User: The target is an RNA polymerase sigma factor 70 region 4 type 2 domain-containing protein from Streptomyces.

Target sequence: MHYQDRYLRYTRARVADAALSRRLVEAALGSVATNWTGILASHCPVAEAWDILGSVIAQAVRTRAVAGRCTNLYRSLPPLQADVVVLRHRLCLSDEQAADLLGVEESVITSQLRMAHRTILRRQQDSQAPEGAAT

Starting nanobody, numbered sequentially along its chain: QVQLQESGGGLVQAGGSLRLSCAASGSSLSFYAVGWYRQAPGKEREQVAGINFWDDTYYADSVKGRFTISRDNDTVYLQMNSLKPEDTAVYYCAAGNWLSDPDSDDFDYWGQGTQVTVSS

Structure prediction before any mutation:
Amino acid sequence: MHYQDRYLRYTRARVADAALSRRLVEAALGSVATNWTGILASHCPVAEAWDILGSVIAQAVRTRAVAGRCTNLYRSLPPLQADVVVLRHRLCLSDEQAADLLGVEESVITSQLRMAHRTILRRQQDSQAPEGAAT
Amino acid sequence: QVQLQESGGGLVQAGGSLRLSCAASGSSLSFYAVGWYRQAPGKEREQVAGINFWDDTYYADSVKGRFTISRDNDTVYLQMNSLKPEDTAVYYCAAGNWLSDPDSDDFDYWGQGTQVTVSS
Repeated sequence: MHYQDRYLRYTRARVADAALSRRLVEAALGSVATNWTGILASHCPVAEAWDILGSVIAQAVRTRAVAGRCTNLYRSLPPLQADVVVLRHRLCLSDEQAADLLGVEESVITSQLRMAHRTILRRQQDSQAPEGAAT
Repeated sequence: QVQLQESGGGLVQAGGSLRLSCAASGSSLSFYAVGWYRQAPGKEREQVAGINFWDDTYYADSVKGRFTISRDNDTVYLQMNSLKPEDTAVYYCAAGNWLSDPDSDDFDYWGQGTQVTVSS
């Protein structure tokens, strides 16, 4: 599996500096290697590895160790929704490719993307909704 | 119903600087692709800079290294340094689909423009 290449493409979308992006991916893969026995025994090793990468990037951006990109997106959406937007629209991965990378089902990709699109469209509009639609 | 408002235009001597601002009334530019265009009398409108949703930027060759587009939450800026008389034009802010490229030509919303005049 060539997850390292897709990890780097994703990290470059999140982090402005290419060299620091490579270091973050290496750090995430190092953490996976350190914990690999527990990760391989888990219900979904791919999802665990993705969570490690996401945590490494988020911490680096939060502590200003790196300059972040797409910050409006990650400030406005839950992390999974923001990831799906980046993978599907920035990296142009298919639903299947994004699902494989995240260790989730394709239906998760479709539903998260739909929710993200609703949020983005609402943030672009200046009129109040006629009423709150739901509980 | 997005209405764009440019500000920061004016008269400046060659070699000087100006900072243009673009804001949307009743909305935020956070989720738009934004471009800066200019049109001098008798010339076609040209895009000088753009920034997409991902913060990718575009610059025309004529302004590269002198102009900088940036975004600060709800406002988009065009910092114009080392201004030349040939930069004299009306400058327009435009906004469009959040998935548009920074050099897109399909922006939906346009401002009224702000005059920039660079004297010798």

Advisor: All structures and binding effects here are model predictions, not experimental findings.

User: What's the verdict on the binder mutation D55->E?

Advisor: Neutral, with predicted binding about the same as for the starting design, our reference. In CDR2, D55 only grazes the target's R69 and C70. The longer glutamate also brushes T71 but forms no steady bond, so the extra reach seems to add little.

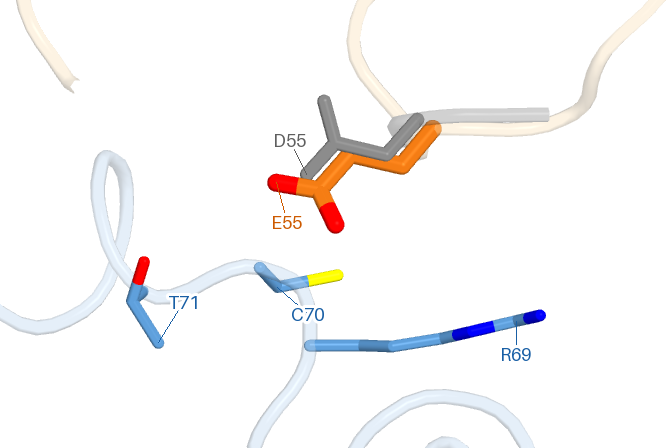
D55->E beside target R69, C70 and T71, with the old side chain gray, the new one orange and target residues blue. Throughout, dashed lines are the polar contacts of just the one model drawn; a bond that most other predictions lack is treated as absent in the text.

User: Explain what S30->D with S100->Q does to binding.

Advisor: The pair leaves predicted binding essentially unchanged. In CDR1, S30 hardly meets the target's N72, whereas D30 packs against it, makes a backbone hydrogen bond to it and forms a salt bridge with target R75. Position 100, in CDR3, has no lasting contact either way. The new contacts bring no clear gain, and neither mutation is kept.

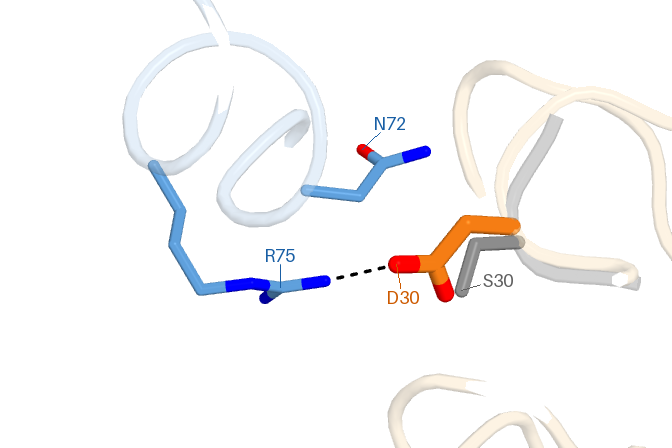
S30->D with target N72 and R75.

User: Would D56->K with L99->F make the binder better?

Advisor: Probably not; it looks far worse in the prediction. In the reference, D56 of CDR2 forms salt bridges with the target's R69 and R90, and L99 of CDR3 rests against target H89. The mutant has no reliable pose. A lysine facing those arginines could turn attraction into repulsion, though this pair alone cannot assign the blame.

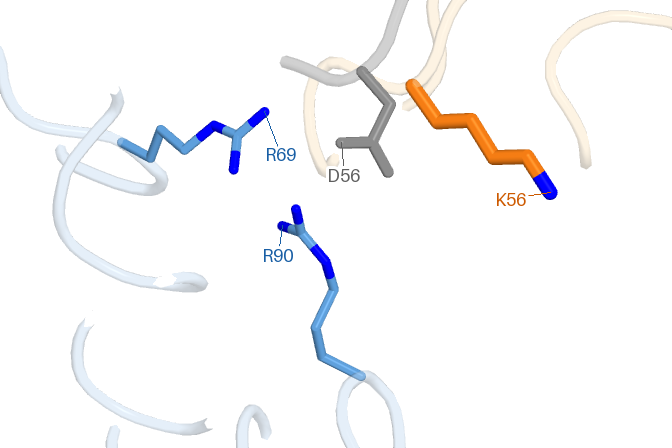
D56->K with target R69 and R90.

User: Should G26->E with S27->R be considered a gain-of-binding mutant?

Advisor: No, the predicted effect is neutral. Both original CDR1 residues just skim the target's D126. E26 finds no steady partner, and R27 lies near the like charge of target R123, apparently at little net cost.

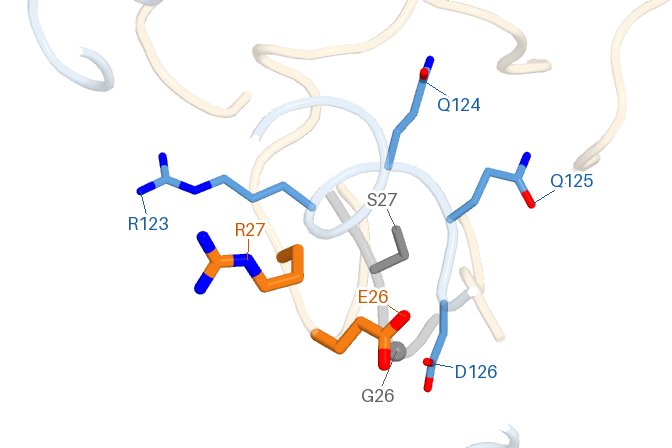
S27->R and G26->E beside target R123, Q124, Q125 and D126.

User: Does the W98->K mutant retain less affinity than the reference?

Advisor: No, it is predicted to retain about the same. W98, in CDR3, lies against the target's V85, H117 and I120, and lysine holds none of these contacts. Elsewhere, the binder's F31 gains packing on target L73, and its D55 a hydrogen bond to target T71, which may offset the loss.

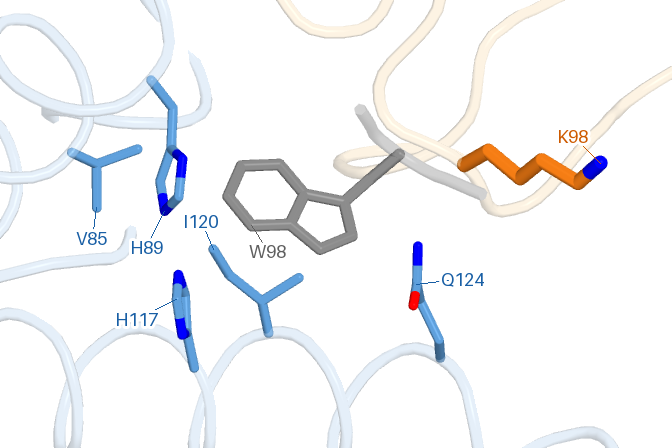
W98->K with target V85, H89, H117, I120 and Q124.

User: Does binding get worse or better with L99->F alone?

Advisor: Most likely neither, by the prediction. Phenylalanine sits against the target's H89 as leucine does, so either hydrophobic side chain seems to serve. This points to D56->K as the main problem in the earlier pair.

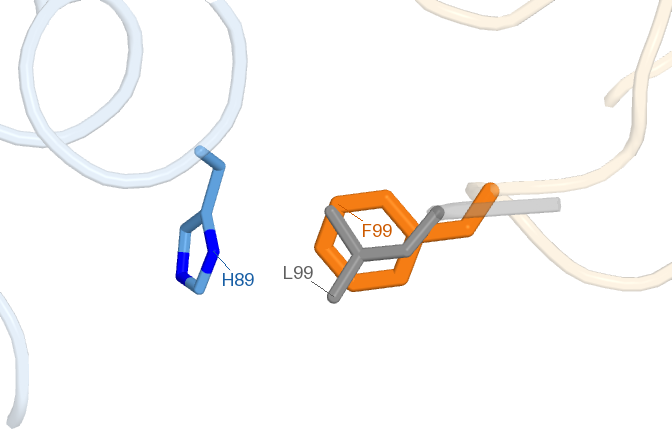
L99->F with target H89.

User: What's the verdict on S27->K with F53->W?

Advisor: Strongly unfavourable, with much weaker predicted binding. In the reference, S27 grazes the target's D126, and F53 of CDR2 packs against target L73. The model cannot place this mutant with confidence. Tryptophan may be too bulky beside L73, but its effect cannot be separated from the lysine's.

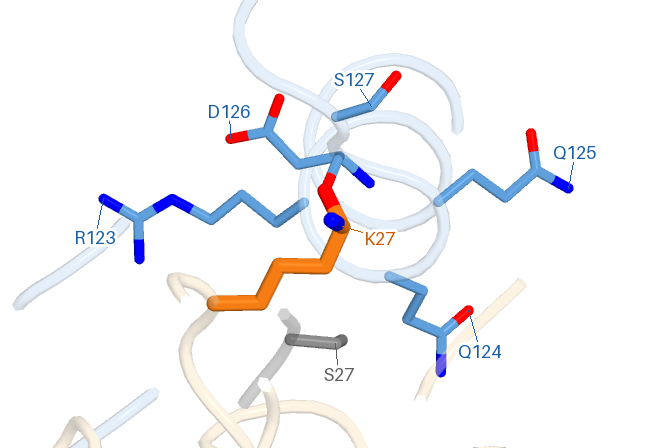
S27->K beside target residues R123 through S127.

User: Explain what S30->F with W98->L does to binding.

Advisor: It severely impairs predicted binding. A large ring replaces the binder's small serine near target N72, while leucine replaces the tryptophan covering target V85, H117 and I120. No dependable pose emerges, so contacts cannot show which mutation is responsible.

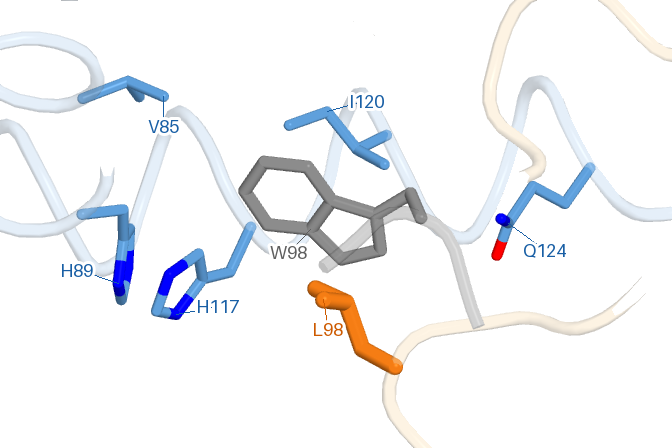
W98->L, laid onto the reference pose, with target V85, H89, H117, I120 and Q124.

User: Would F31->V with W54->D make the binder better?

Advisor: Probably not; predicted binding looks about unchanged, although the pose shifts. In CDR1, F31 packs against the target's S76, I120, R123 and Q124, with a backbone hydrogen bond to Q124. Valine keeps only the packing on I120 and Q124. In CDR2, W54 covers target C70, V85, V86, H89 and R90. Aspartate stays against C70, hydrogen-bonds to the backbone of target L73 and forms a salt bridge with R90, which the binder's D56 loses.

The binder's F53 also picks up target N72, and its W98 reaches target A116. These new contacts may make up for the lost aromatic surface. The reference stays as it is.

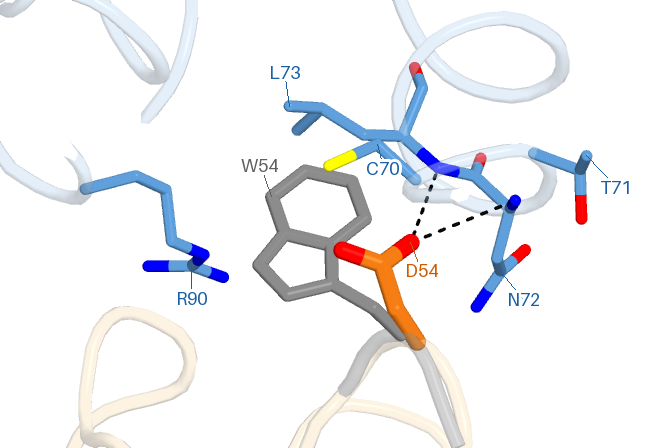
W54->D with target C70, T71, N72, L73 and R90, the old binder laid onto the new pose.

User: Should G26->H be considered a gain-of-binding mutant?

Advisor: No, it is neutral in the model. Glycine brushes the target's D126, and histidine brushes D126 and S127. Such glancing contact with a target loop probably contributes little.

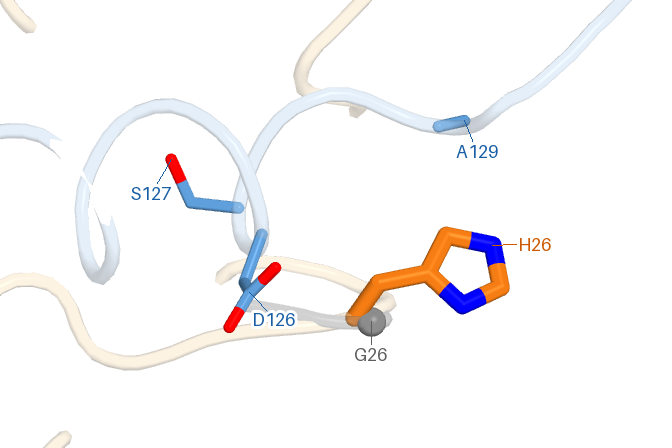
G26->H with target D126, S127 and A129, the old binder laid onto the new pose.

User: Does the mutant with G26->W and F31->L retain less affinity than the reference?

Advisor: Yes, it is predicted to retain less. Tryptophan adds bulk near the target's D126, and leucine replaces the ring lying on target S76, I120, R123 and Q124. The mutant's pose is uncertain, and since each position tolerates another substitution in earlier mutants, the cause is unclear.

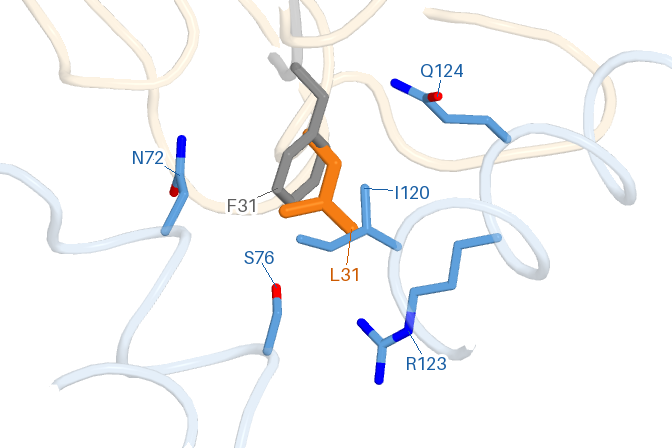
F31->L with target N72, S76, I120, R123 and Q124.

User: Does binding get worse or better with S30->Q?

Advisor: Worse, according to the prediction. Where serine only skims the target's N72, glutamine makes a backbone hydrogen bond to it and another hydrogen bond to target S76. These contacts don't explain the decline, but they show that added hydrogen bonds need not improve a design.

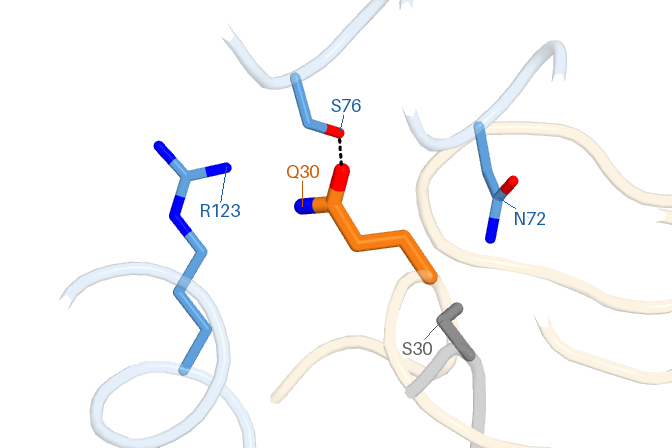
S30->Q with target N72, S76 and R123.

User: What's the verdict on Y32->I with D56->K?

Advisor: Very unfavourable, with far weaker binding expected and no trustworthy pose. In CDR1, Y32 lies against the target's Q124 and hydrogen-bonds to its backbone, which an isoleucine side chain cannot do. K56 again reverses the charge facing target R69 and R90. Both mutants carrying it fare very poorly, so it is the likelier culprit, though isoleucine may contribute.

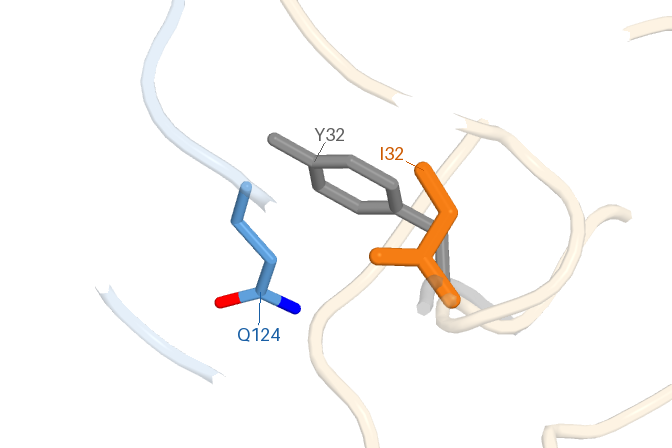
Y32->I, laid onto the reference pose, with target Q124.

User: Explain what W98->V does to binding.

Advisor: It impairs predicted binding and leaves the pose in doubt. Valine is probably too short to span the target's V85, H117 and I120 as tryptophan does. Lost packing cannot be the whole story, because lysine gives up those contacts too; the compensating contacts seen with lysine may be the difference.

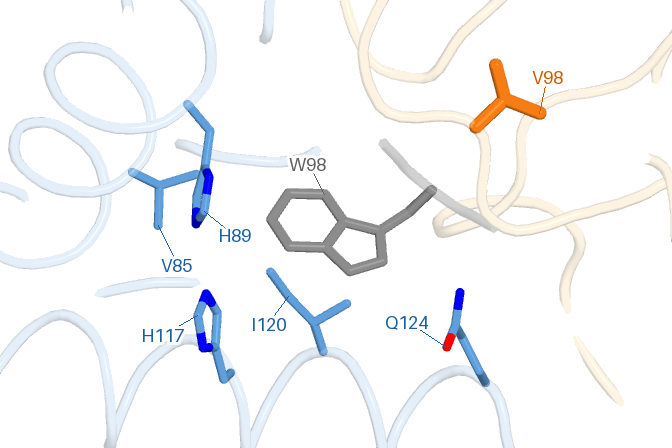
W98->V, laid onto the reference pose, with target V85, H89, H117, I120 and Q124.

User: Would S30->D with F53->I make the binder better?

Advisor: Probably, yes; predicted binding is far better, and this mutant becomes the reference. In place of serine's faint contact, D30 packs against the target's N72, makes a backbone hydrogen bond to it, hydrogen-bonds to target S76 and forms a salt bridge with target R75. I53 gives up phenylalanine's packing on target L73 and only brushes C70 and N72, while the binder's F31 now reaches L73.

S30->D brings no gain when paired with S100->Q, so the smaller residue at 53 may help CDR1 settle against the target. Without F53->I alone, the credit belongs to the pair.

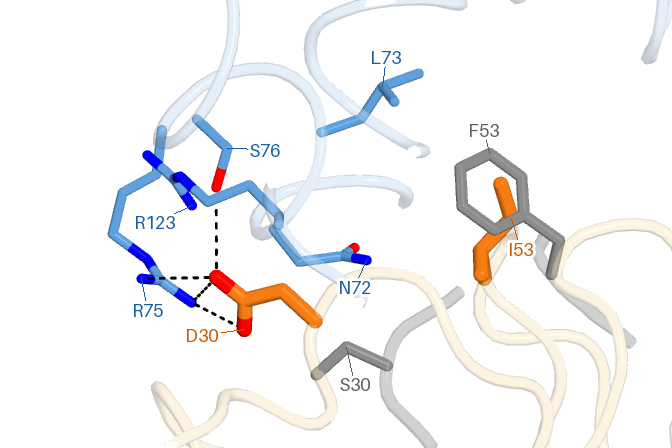
S30->D and F53->I with target N72, L73, R75, S76 and R123.

User: Should Y32->R with I53->V be considered a gain-of-binding mutant?

Advisor: Yes, it gains predicted binding, and both mutations join the reference. In the previous reference, Y32 only packs against the target's Q124; arginine, a long hydrogen-bond donor, does so and also bonds to the Q124 backbone. V53 rests on target L73, in place of isoleucine's light touch on C70 and N72.

The binder's D55 gains a hydrogen bond to the backbone of target T71, while its D30 loses the salt bridge with target R75 and its L99 loses packing on target H89. A closer overall fit may outweigh those losses, but neither mutation is isolated.

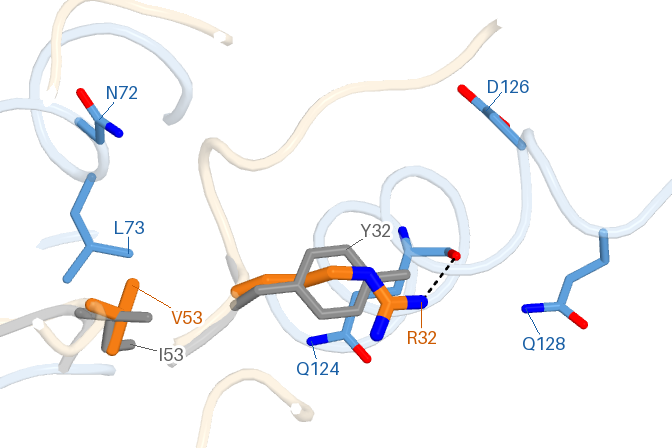
Y32->R and I53->V with target N72, L73, Q124, D126 and Q128.

User: Does W98->V, made on this reference, retain less affinity?

Advisor: Yes, far less in the prediction, so tryptophan stays. Here W98 spans the target's V85, H89, H117, I120 and Q124, and valine reaches only Q124. The binder also loses D30's packing on target N72, R32's hydrogen bond to the Q124 backbone, and the hydrogen bond from its framework N73 to target R75. Its S28 gains packing on target R123, apparently too little to compensate. The large ring seems to steady contacts well beyond its own.

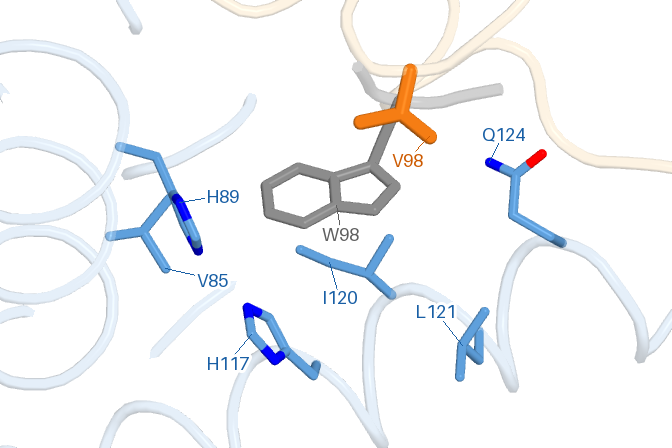
W98->V with target V85, H89, H117, I120, L121 and Q124.

User: Does binding get worse or better with D30->E?

Advisor: Better, the model suggests, and this becomes the reference. By now D30 forms its salt bridge with the target's R123, alongside packing and a backbone hydrogen bond with target N72. Glutamate keeps all of these and adds a hydrogen bond to target S76. The binder's F31 trades packing on target L77 for N72.

The longer acid plausibly reaches S76 and R123 together more easily. Glutamine also reaches S76 yet fares worse, so the charge may matter, though that mutant is built on the starting design.

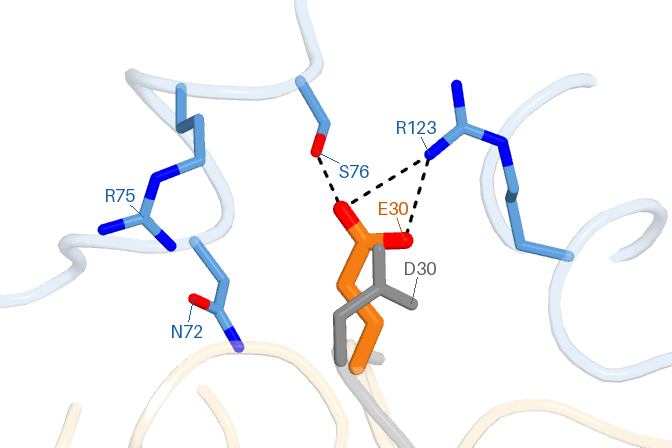
D30->E with target N72, R75, S76 and R123.

User: Which design is best overall?

Advisor: The one carrying S30->E, Y32->R and F53->V. It has a confidently modelled interface and far better predicted binding than the start.

Its sequence is: QVQLQESGGGLVQAGGSLRLSCAASGSSLEFRAVGWYRQAPGKEREQVAGINVWDDTYYADSVKGRFTISRDNDTVYLQMNSLKPEDTAVYYCAAGNWLSDPDSDDFDYWGQGTQVTVSS

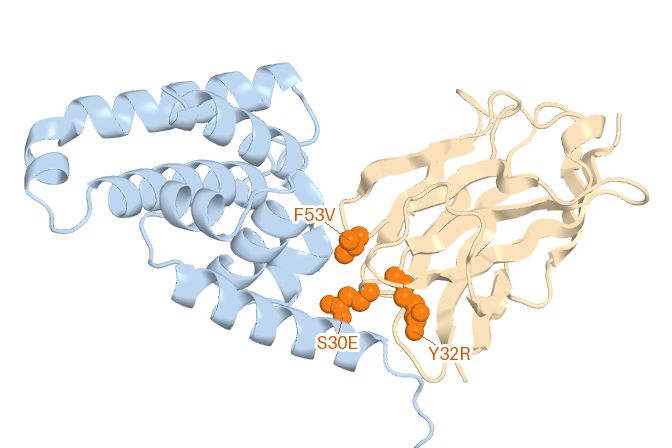
The whole final complex, with the target pale blue, the binder pale orange and side chains that differ from the start as orange spheres.

User: What does this target want from a binder?

Advisor: The predictions favor hydrophobic packing on its helices, with acids placed against its arginines. In CDR1, that means glutamate at 30 for target N72, S76 and R123, and arginine at 32 for target Q124. In CDR2, it means a small hydrophobic residue at 53 on target L73, and aspartate at 56 for target R69 and R90. The choices at 32 and 53 rest on paired mutations.

The binder's W98 covers the target surface from V85 and H89 to H117, I120 and Q124. Its F31 and W54 also pack broadly, although a shifted pose tolerates replacing them together. Binder S27, D55 and N73 add hydrogen bonds, and leucine or phenylalanine at 99 suits target H89. The changes tried at 26 and 100 offer no gain.

The predictions argue against valine at 98, glutamine at 30 and, from paired mutations, lysine at 56. More tentatively, they discourage large aromatics at 26 and 30, tryptophan at 53 and leucine at 98, each seen only alongside another change.